The binder covered a surface of antibiotic biosynthesis monooxygenase formed by a helical stretch, the loop after it and several neighbouring strands. The helices carried many charged side chains, with hydrophobic ones between them, and the loop presented a valine and two consecutive prolines.

Target sequence: MPISIVSKLTCKDGKQAEMVLALKAMRTAVQENEPGTIFFLIHKCRKDPVAYYIVEQYADEEAGDAHGKSDAFKKSVDSLHEVVDKPPEHFSMDLIV

Starting minibinder, 85 residues: MSKKVRLILFGSYKEISEELMKELAKLMREYGVEKGEKKTFKIGDKTIAVRRLSEEDVSLAVETDDEAYLAFLRIDENGELVEAR

At the outset, the binder's first helix lay against target His67, Phe73, Pro88 and His90, while its strands and loops spanned target Lys74 to Pro88 and converged on target His81. All structures and outcomes were computed predictions, and nothing was measured in a laboratory. Each candidate was made from, and compared with, the parent, meaning the best design up to that point.

## Candidate 1

With p.Leu7Gln + p.Lys14Asp + p.Tyr31Lys, the modelled interface improved, and this candidate became the parent. Binder Leu7 had grazed target His90, whereas Gln7 grazed target His67; the other two positions made no stable contact before or after. The pose shifted, bringing binder Ile8 against target Tyr58 and Phe73, and binder Phe10 against target Pro88. This hydrophobic packing may explain the gain, which could not be assigned to one replacement.

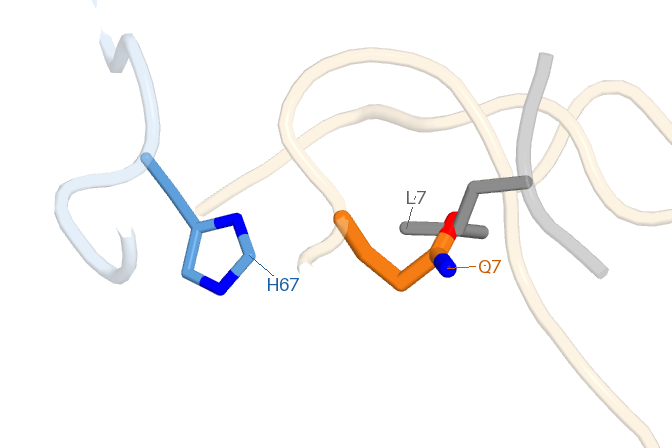
Binder p.Leu7Gln near target His67, with the earlier binder overlaid on the new pose, the old side chain gray, the new one orange and the target blue. The close-ups each come from a single predicted structure, whose polar contacts are dashed; the discussion ignores those that don't recur across predictions.

## Candidate 2

The combination p.Phe10Glu + p.Lys38Arg + p.Leu53Phe gave a far poorer predicted binder. In the parent, Phe10 had packed against target Leu9, Pro88 and His90, Lys38 had paired with target Glu82, and Leu53 had rested on target Asp85 and Lys86. No reliable pose emerged, possibly because glutamate brought a charge to a largely nonpolar patch.

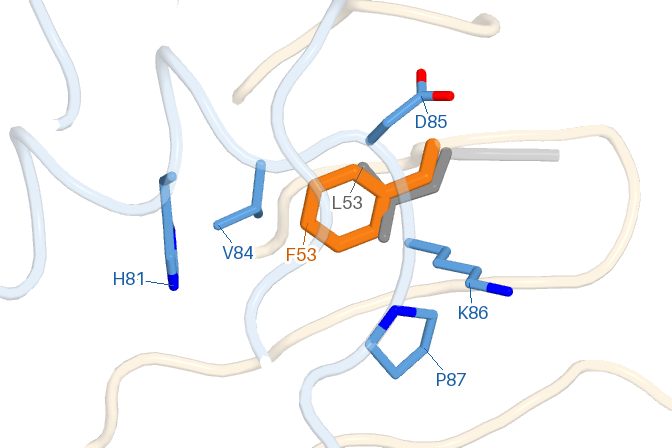
Binder p.Leu53Phe beside target Val84, Asp85, Lys86 and Pro87.

## Candidate 3

After p.Val5Ile + p.Ile8Ser + p.Glu67Tyr, the design was predicted to bind much more weakly. Binder Ile8 had packed against target Val30, Glu34, Tyr58 and Phe73, but all three new side chains only skimmed the surface. Binder position 67 lost its hydrogen bond to target His67, and binder Glu63 its salt bridge to target Lys74. Both hydrophobic and polar losses probably contributed.

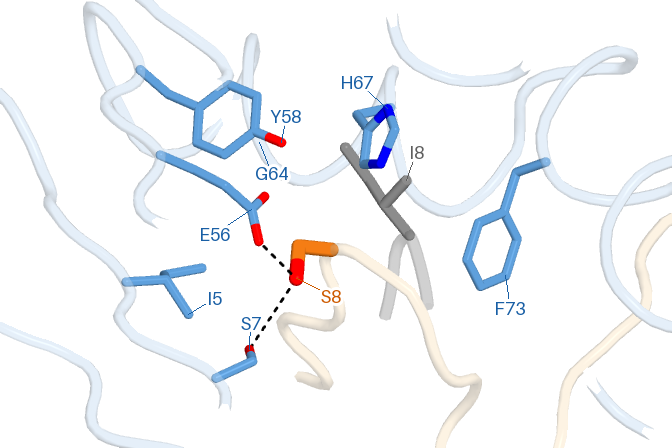
Binder p.Ile8Ser among target Ile5, Tyr58, His67 and Phe73.

## Candidate 4

On introducing p.Leu9Phe + p.Val50Leu + p.Asp66Tyr, the modelled interface deteriorated sharply, leaving the pose uncertain. Binder Leu9 had nestled against target Leu9, Met26 and Leu80, while the other two positions made only glancing contact. A rigid aromatic ring may have fitted that hydrophobic site poorly.

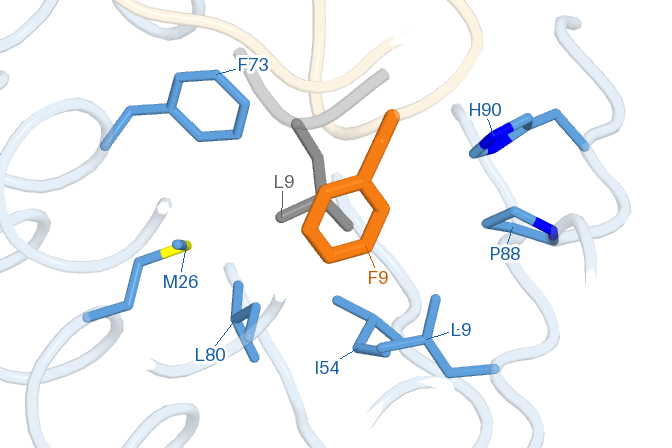
Binder p.Leu9Phe with target Leu9, Met26, Phe73 and Leu80.

## Candidate 5

The candidate carrying p.Arg6Val + p.Ile8Glu + p.Tyr69Val was a much poorer predicted binder and could not be placed reliably. Binder Arg6 had lain against target Asp65, and binder Tyr69 had brushed target Val77. One likely cost was putting a carboxylate where binder Ile8 had met the rings of target Tyr58 and Phe73.

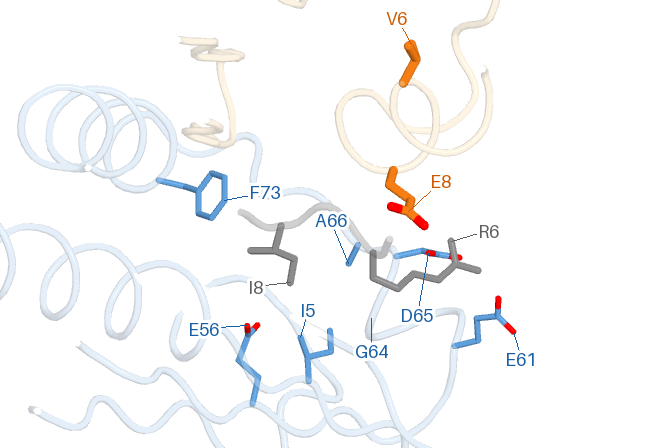
Binder p.Ile8Glu + p.Arg6Val, overlaid on the parent's pose, near target Ile5, Glu56, Asp65 and Phe73.

## Candidate 6

With p.Leu60Tyr + p.Ala68Val + p.Leu70Asn, the binder was predicted to bind far more weakly. On its fourth strand, Ala68 had contacted target Lys74 and Val77, and Leu70 had covered target Val77, Leu80 and His81; binder Leu60 was peripheral. Polar asparagine was probably ill suited to covering those residues, although no dependable pose was available to confirm this.

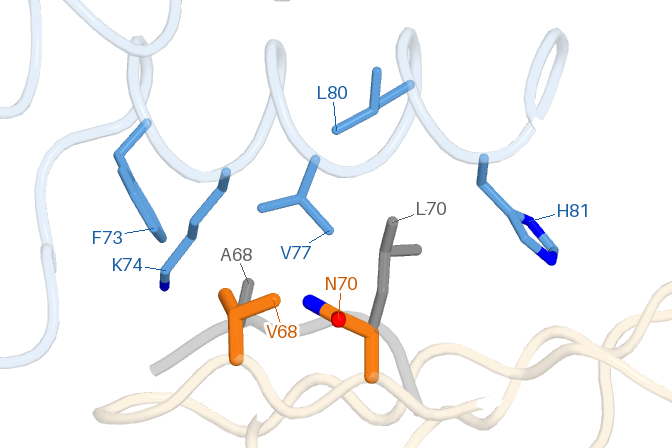
Binder p.Leu70Asn + p.Ala68Val, overlaid on the parent's pose, with target Lys74, Val77, Leu80 and His81.

## Candidate 7

The replacements p.Leu9Thr + p.Leu53His + p.Asp66Leu made the modelled interface deteriorate greatly, and the pose was unresolved. Binder Asp66 had scarcely reached the target, but both leucines had been packed, one beside target Met26 and Leu80, the other on target Asp85 and Lys86. Making both more polar plausibly loosened two separate contact areas.

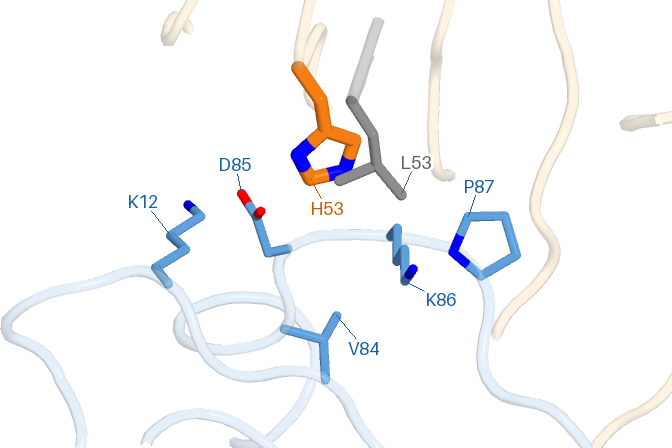
Binder p.Leu53His near target Lys12, Asp85 and Lys86.

## Candidate 8

Combining p.Arg51His + p.Glu67Ser + p.Leu70Val produced a far poorer predicted binder, with no trustworthy placement. Binder Arg51 had formed a salt bridge with target Glu82, binder Glu67 had hydrogen-bonded to target His67, and binder Leu70 had packed around target Val77. The shorter side chains may have lacked the reach for these contacts.

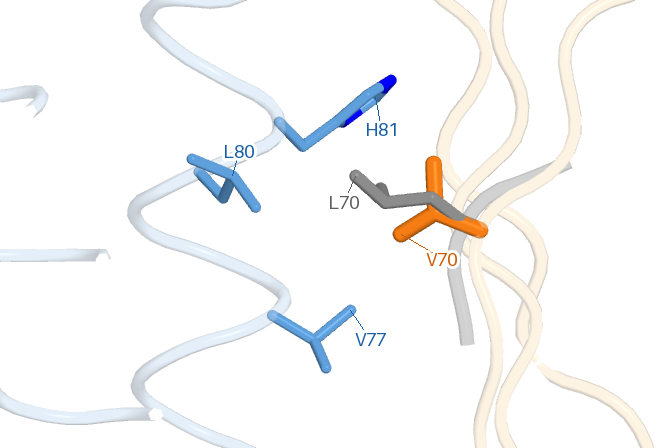
Binder p.Leu70Val, overlaid on the parent's pose, facing target Val77, Leu80 and His81.

## Candidate 9

The design with p.Lys4Leu + p.Ala61Lys was predicted to bind more tightly and became the parent. In the binder's first helix, Lys4 had made no lasting contact, whereas Leu4 packed against target Ile3, Ile5, Glu61 and Ala63. On its third strand, Lys61 kept alanine's contact with target His81, reached target Val77 and formed a salt bridge with target Asp78. Either addition could have outweighed the packing lost at binder Ile8 and Leu9. Binder Ala49 also gained a backbone hydrogen bond to target His81.

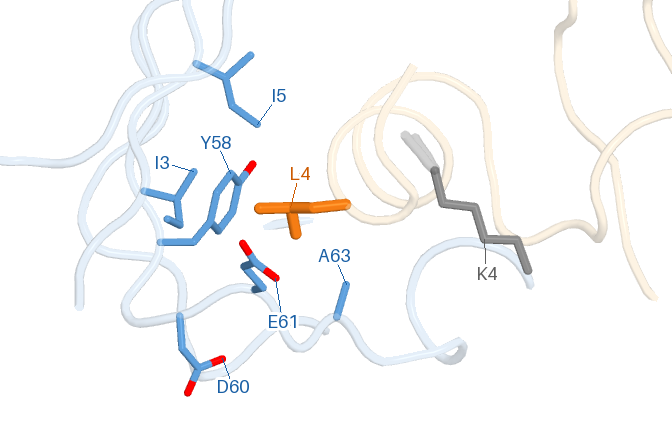
Binder p.Lys4Leu, with the earlier binder overlaid on the new pose, near target Ile3, Ile5, Glu61 and Ala63.

## Candidate 10

Following p.Ser17Glu + p.Ser59Trp + p.Ala68Ser, the modelled interface deteriorated severely, with no credible pose. Binder Ser17 and Ala68 had made little or no contact, but Ser59 had hydrogen-bonded to target His81 through both backbone and side chain. Tryptophan removed the hydroxyl and may have crowded that histidine.

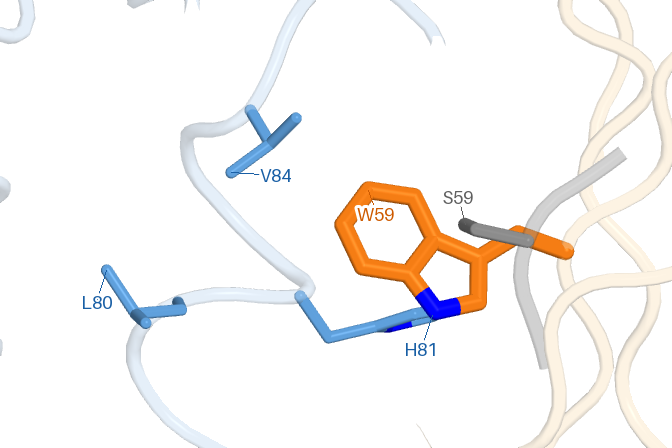
Binder p.Ser59Trp beside target Leu80, His81 and Val84.

## Candidate 11

The set p.Arg51Leu + p.Ser59Gln + p.Phe72Met yielded a much poorer predicted binder whose position remained uncertain. Binder Arg51 and Ser59 had both engaged target His81, and binder Phe72 had rested on target Val84, Pro87 and Pro88. Aromatic rings pack well against proline, so flexible methionine may have compounded the disturbance around the histidine.

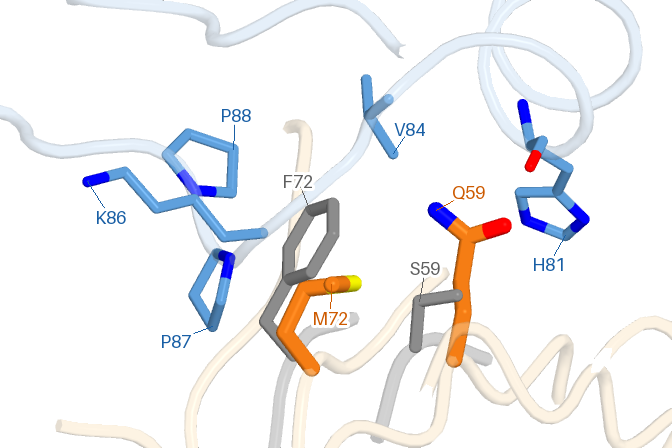
Binder p.Phe72Met + p.Ser59Gln with target His81, Val84, Pro87 and Pro88.

## Candidate 12

Carrying p.Leu9Val + p.Tyr69His, the binder was predicted to bind far more weakly and had no reliable pose. In this parent, Leu9 only grazed target residues including Met26 and Phe73, and Tyr69 only brushed target Val77. These light contacts did not explain so large a loss.

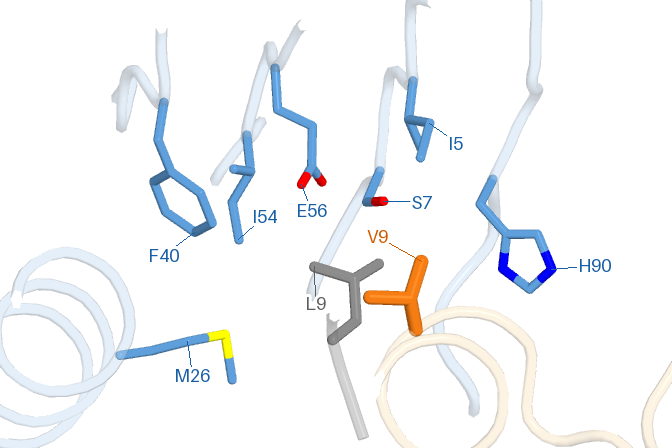
Binder p.Leu9Val, overlaid on the parent's pose, near target Ser7, Met26, Phe40 and Glu56.

## Candidate 13

With p.Ala68Lys + p.Ala71Val + p.Ala84Val, the modelled interface improved greatly, and all three replacements were carried forward. Binder Ala68 had only skimmed the target, whereas Lys68 packed along target Lys74 and Val77 and formed a salt bridge with target Asp78. Binder position 71 still made no stable contact, and position 84 stayed on target Pro87. The lysine seemed the likeliest contributor, but it was not tested alone, and contacts along the binder's first helix also rearranged.

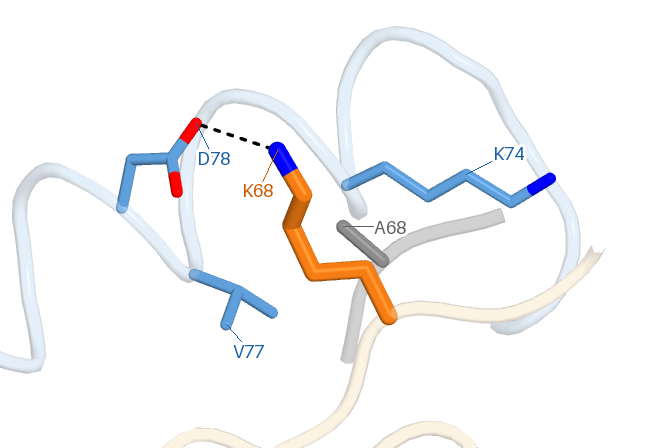
Binder p.Ala68Lys beside target Lys74, Val77 and Asp78.

## Candidate 14

The combination p.Gln7Tyr + p.Lys68Asp + p.Leu70Ile was a far poorer predicted binder, with its pose undetermined. Aspartate could not keep the salt bridge to target Asp78 and may have repelled it. Also at risk were the hydrogen bond from binder Gln7 to the backbone of target Asp65, and the fit of binder Leu70 against target Val77 and His81.

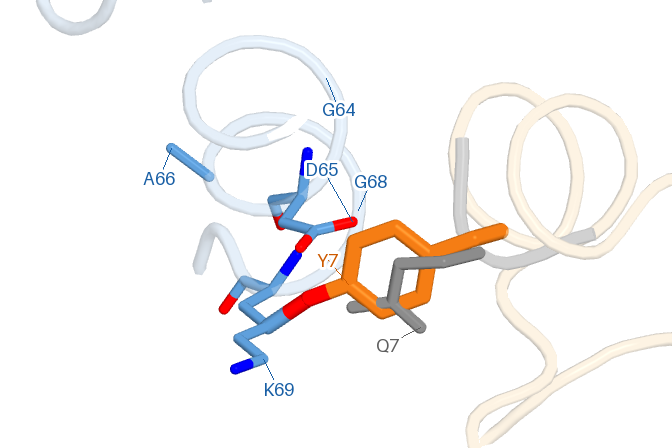
Binder p.Gln7Tyr near target Gly64, Asp65, Gly68 and Lys69.

## Candidate 15

After p.Leu60Val + p.Tyr69Phe, the design was predicted to bind much more weakly. These strand positions kept their faint contacts with target His81 and Val77, respectively, offering no direct explanation. An indirect effect was possible: binder Leu4 exchanged target Glu61 and Gly64 for target Ile5, among other changes along the first helix.

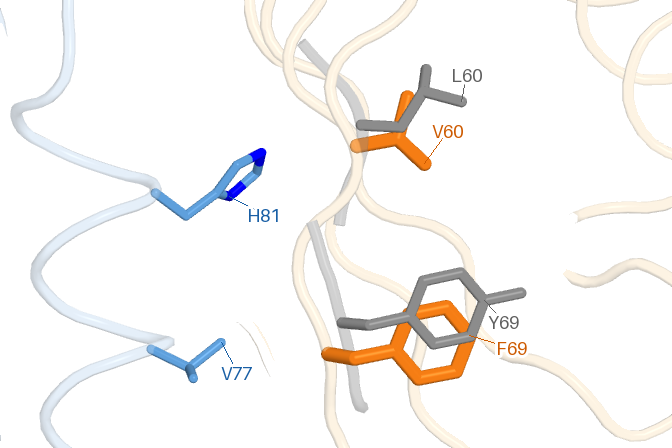
Binder p.Leu60Val + p.Tyr69Phe with target Val77 and His81.

## Candidate 16

Under p.Val5Thr + p.Leu53Asn + p.Asp66Glu, the modelled interface deteriorated sharply. Binder Thr5 and Asn53 gained hydrogen bonds to target Ser92 and Lys12, respectively, and binder Glu66 kept the backbone bond to target Lys74. However, packing was lost between binder position 53 and target Asp85 and Lys86, binder Leu4 and target Ile3, and binder Asp57 and target Pro87. The new hydrogen bonds apparently did not compensate.

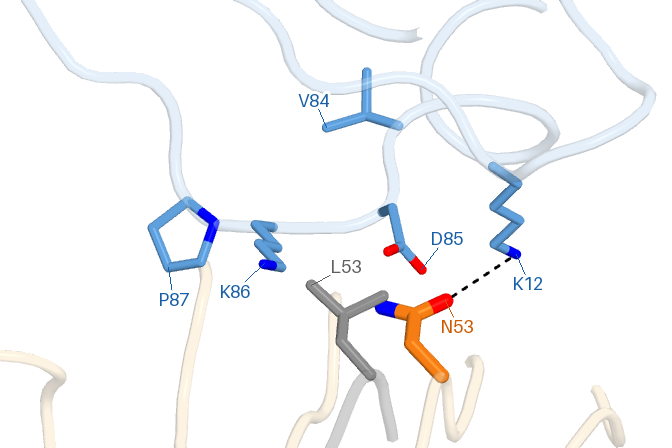
Binder p.Leu53Asn near target Lys12, Asp85, Lys86 and Pro87.

## Candidate 17

Introducing p.Ile8Asn + p.Leu53Ala + p.Lys68Arg gave a much poorer predicted binder that could not be positioned with confidence. Binder Ile8 had packed against target Ile5, Tyr58 and Gly64, and binder Leu53 against target Asp85 and Lys86. Losing that hydrophobic bulk could account for the result, so whether arginine could replace lysine opposite target Asp78 remained open.

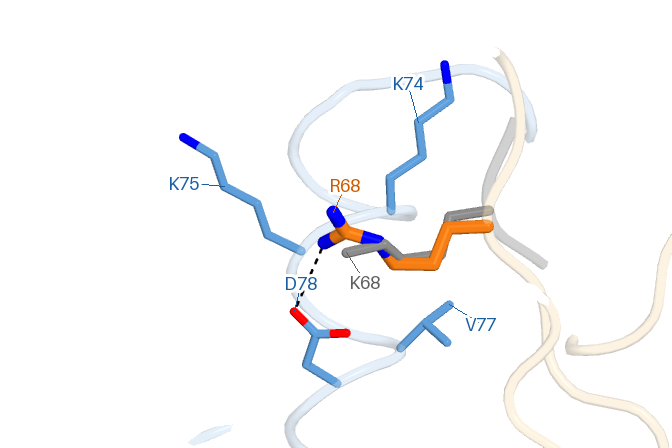
Binder p.Lys68Arg beside target Lys74, Val77 and Asp78.

## Candidate 18

The candidate with p.Ala49Leu + p.Lys68Gly + p.Tyr69Arg was predicted to bind far more weakly, and no dependable pose emerged. Glycine removed the side chain that had paired with target Asp78 and may have destabilised the binder's strand. Added bulk at binder position 49 could also have disturbed its backbone hydrogen bond to target His81.

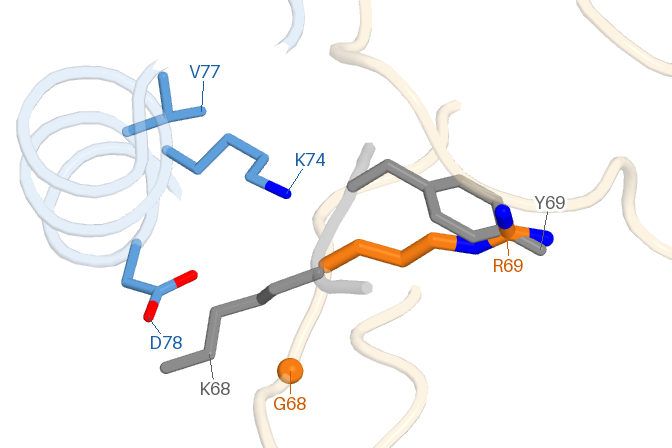
Binder p.Lys68Gly + p.Tyr69Arg with target Lys74, Val77 and Asp78.

## Candidate 19

With p.Gln7Leu + p.Tyr13Phe + p.Leu60Val, the modelled interface deteriorated greatly. Binder Gln7 and Tyr13 had both hydrogen-bonded to target Asp65; Leu7 merely packed against it, and Phe13 lost stable contact. Binder Phe10 and Lys68 also stopped packing against target His90 and Lys74, respectively. The missing hydrogen bonds were a plausible cause, although p.Leu60Val, shared with candidate 15, could not be excluded.

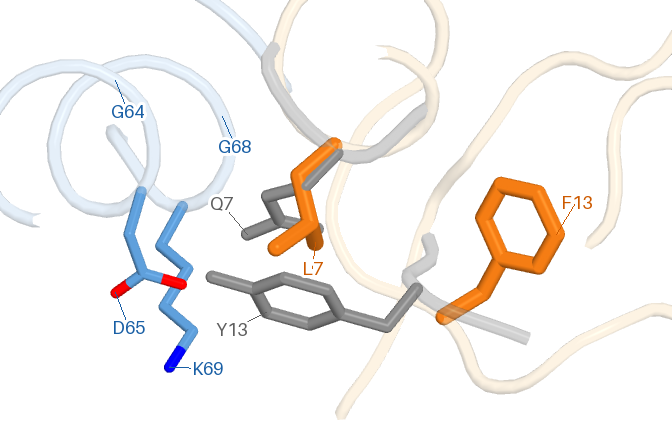
Binder p.Gln7Leu + p.Tyr13Phe near target Gly64, Asp65, Gly68 and Lys69.

## The resulting design

Candidate 13 was the best overall, a far better predicted binder than the starting design, with a confidently modelled interface. It carried p.Lys4Leu + p.Leu7Gln + p.Lys14Asp + p.Tyr31Lys + p.Ala61Lys + p.Ala68Lys + p.Ala71Val + p.Ala84Val.

Final sequence: MSKLVRQILFGSYDEISEELMKELAKLMREKGVEKGEKKTFKIGDKTIAVRRLSEEDVSLKVETDDEKYLVFLRIDENGELVEVR

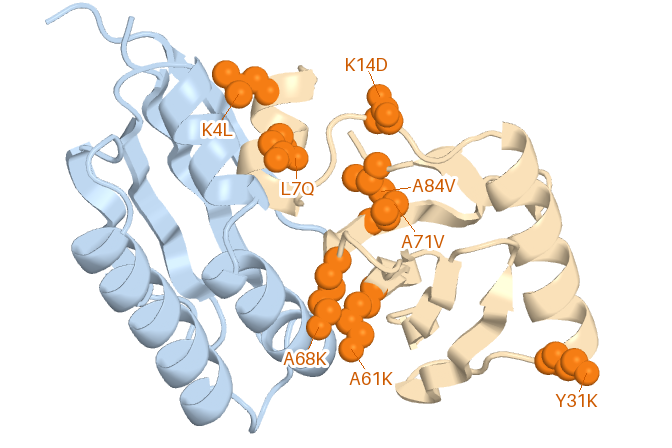
The whole final complex, with the target pale blue, the binder pale orange and side chains differing from the start as orange spheres.

## What the predictions favoured

On the binder's first helix, the predictions favoured hydrophobic side chains facing the target's strands: Leu4, Ile8, Leu9 and Phe10 together covered target Ile3, Ile5, Tyr58, Pro88 and His90. Beside them, hydrogen-bond donors at binder Gln7 and Tyr13 suited target Asp65.

On the binder's strands, they favoured lysines at positions 61 and 68, long enough to pack across target Val77 and pair with target Asp78. Binder Lys38 and Arg51 supplied positive charge for target Glu82, while binder Ala49, Arg51 and Leu70 engaged target His81. Binder Leu53 and aromatic Phe72 covered the target loop from Val84 to Pro88.

Because replacements always came in groups, each positional preference remained an inference. The predictions disfavoured designs with polar residues at binder position 8, acidic ones at 10 or 68, or larger ones at 59, and those that traded packing for hydrogen bonds. Even conservative changes warranted caution, since every candidate that altered binder Leu9, Leu53, Leu60, Tyr69 or Leu70 was predicted to bind far more weakly.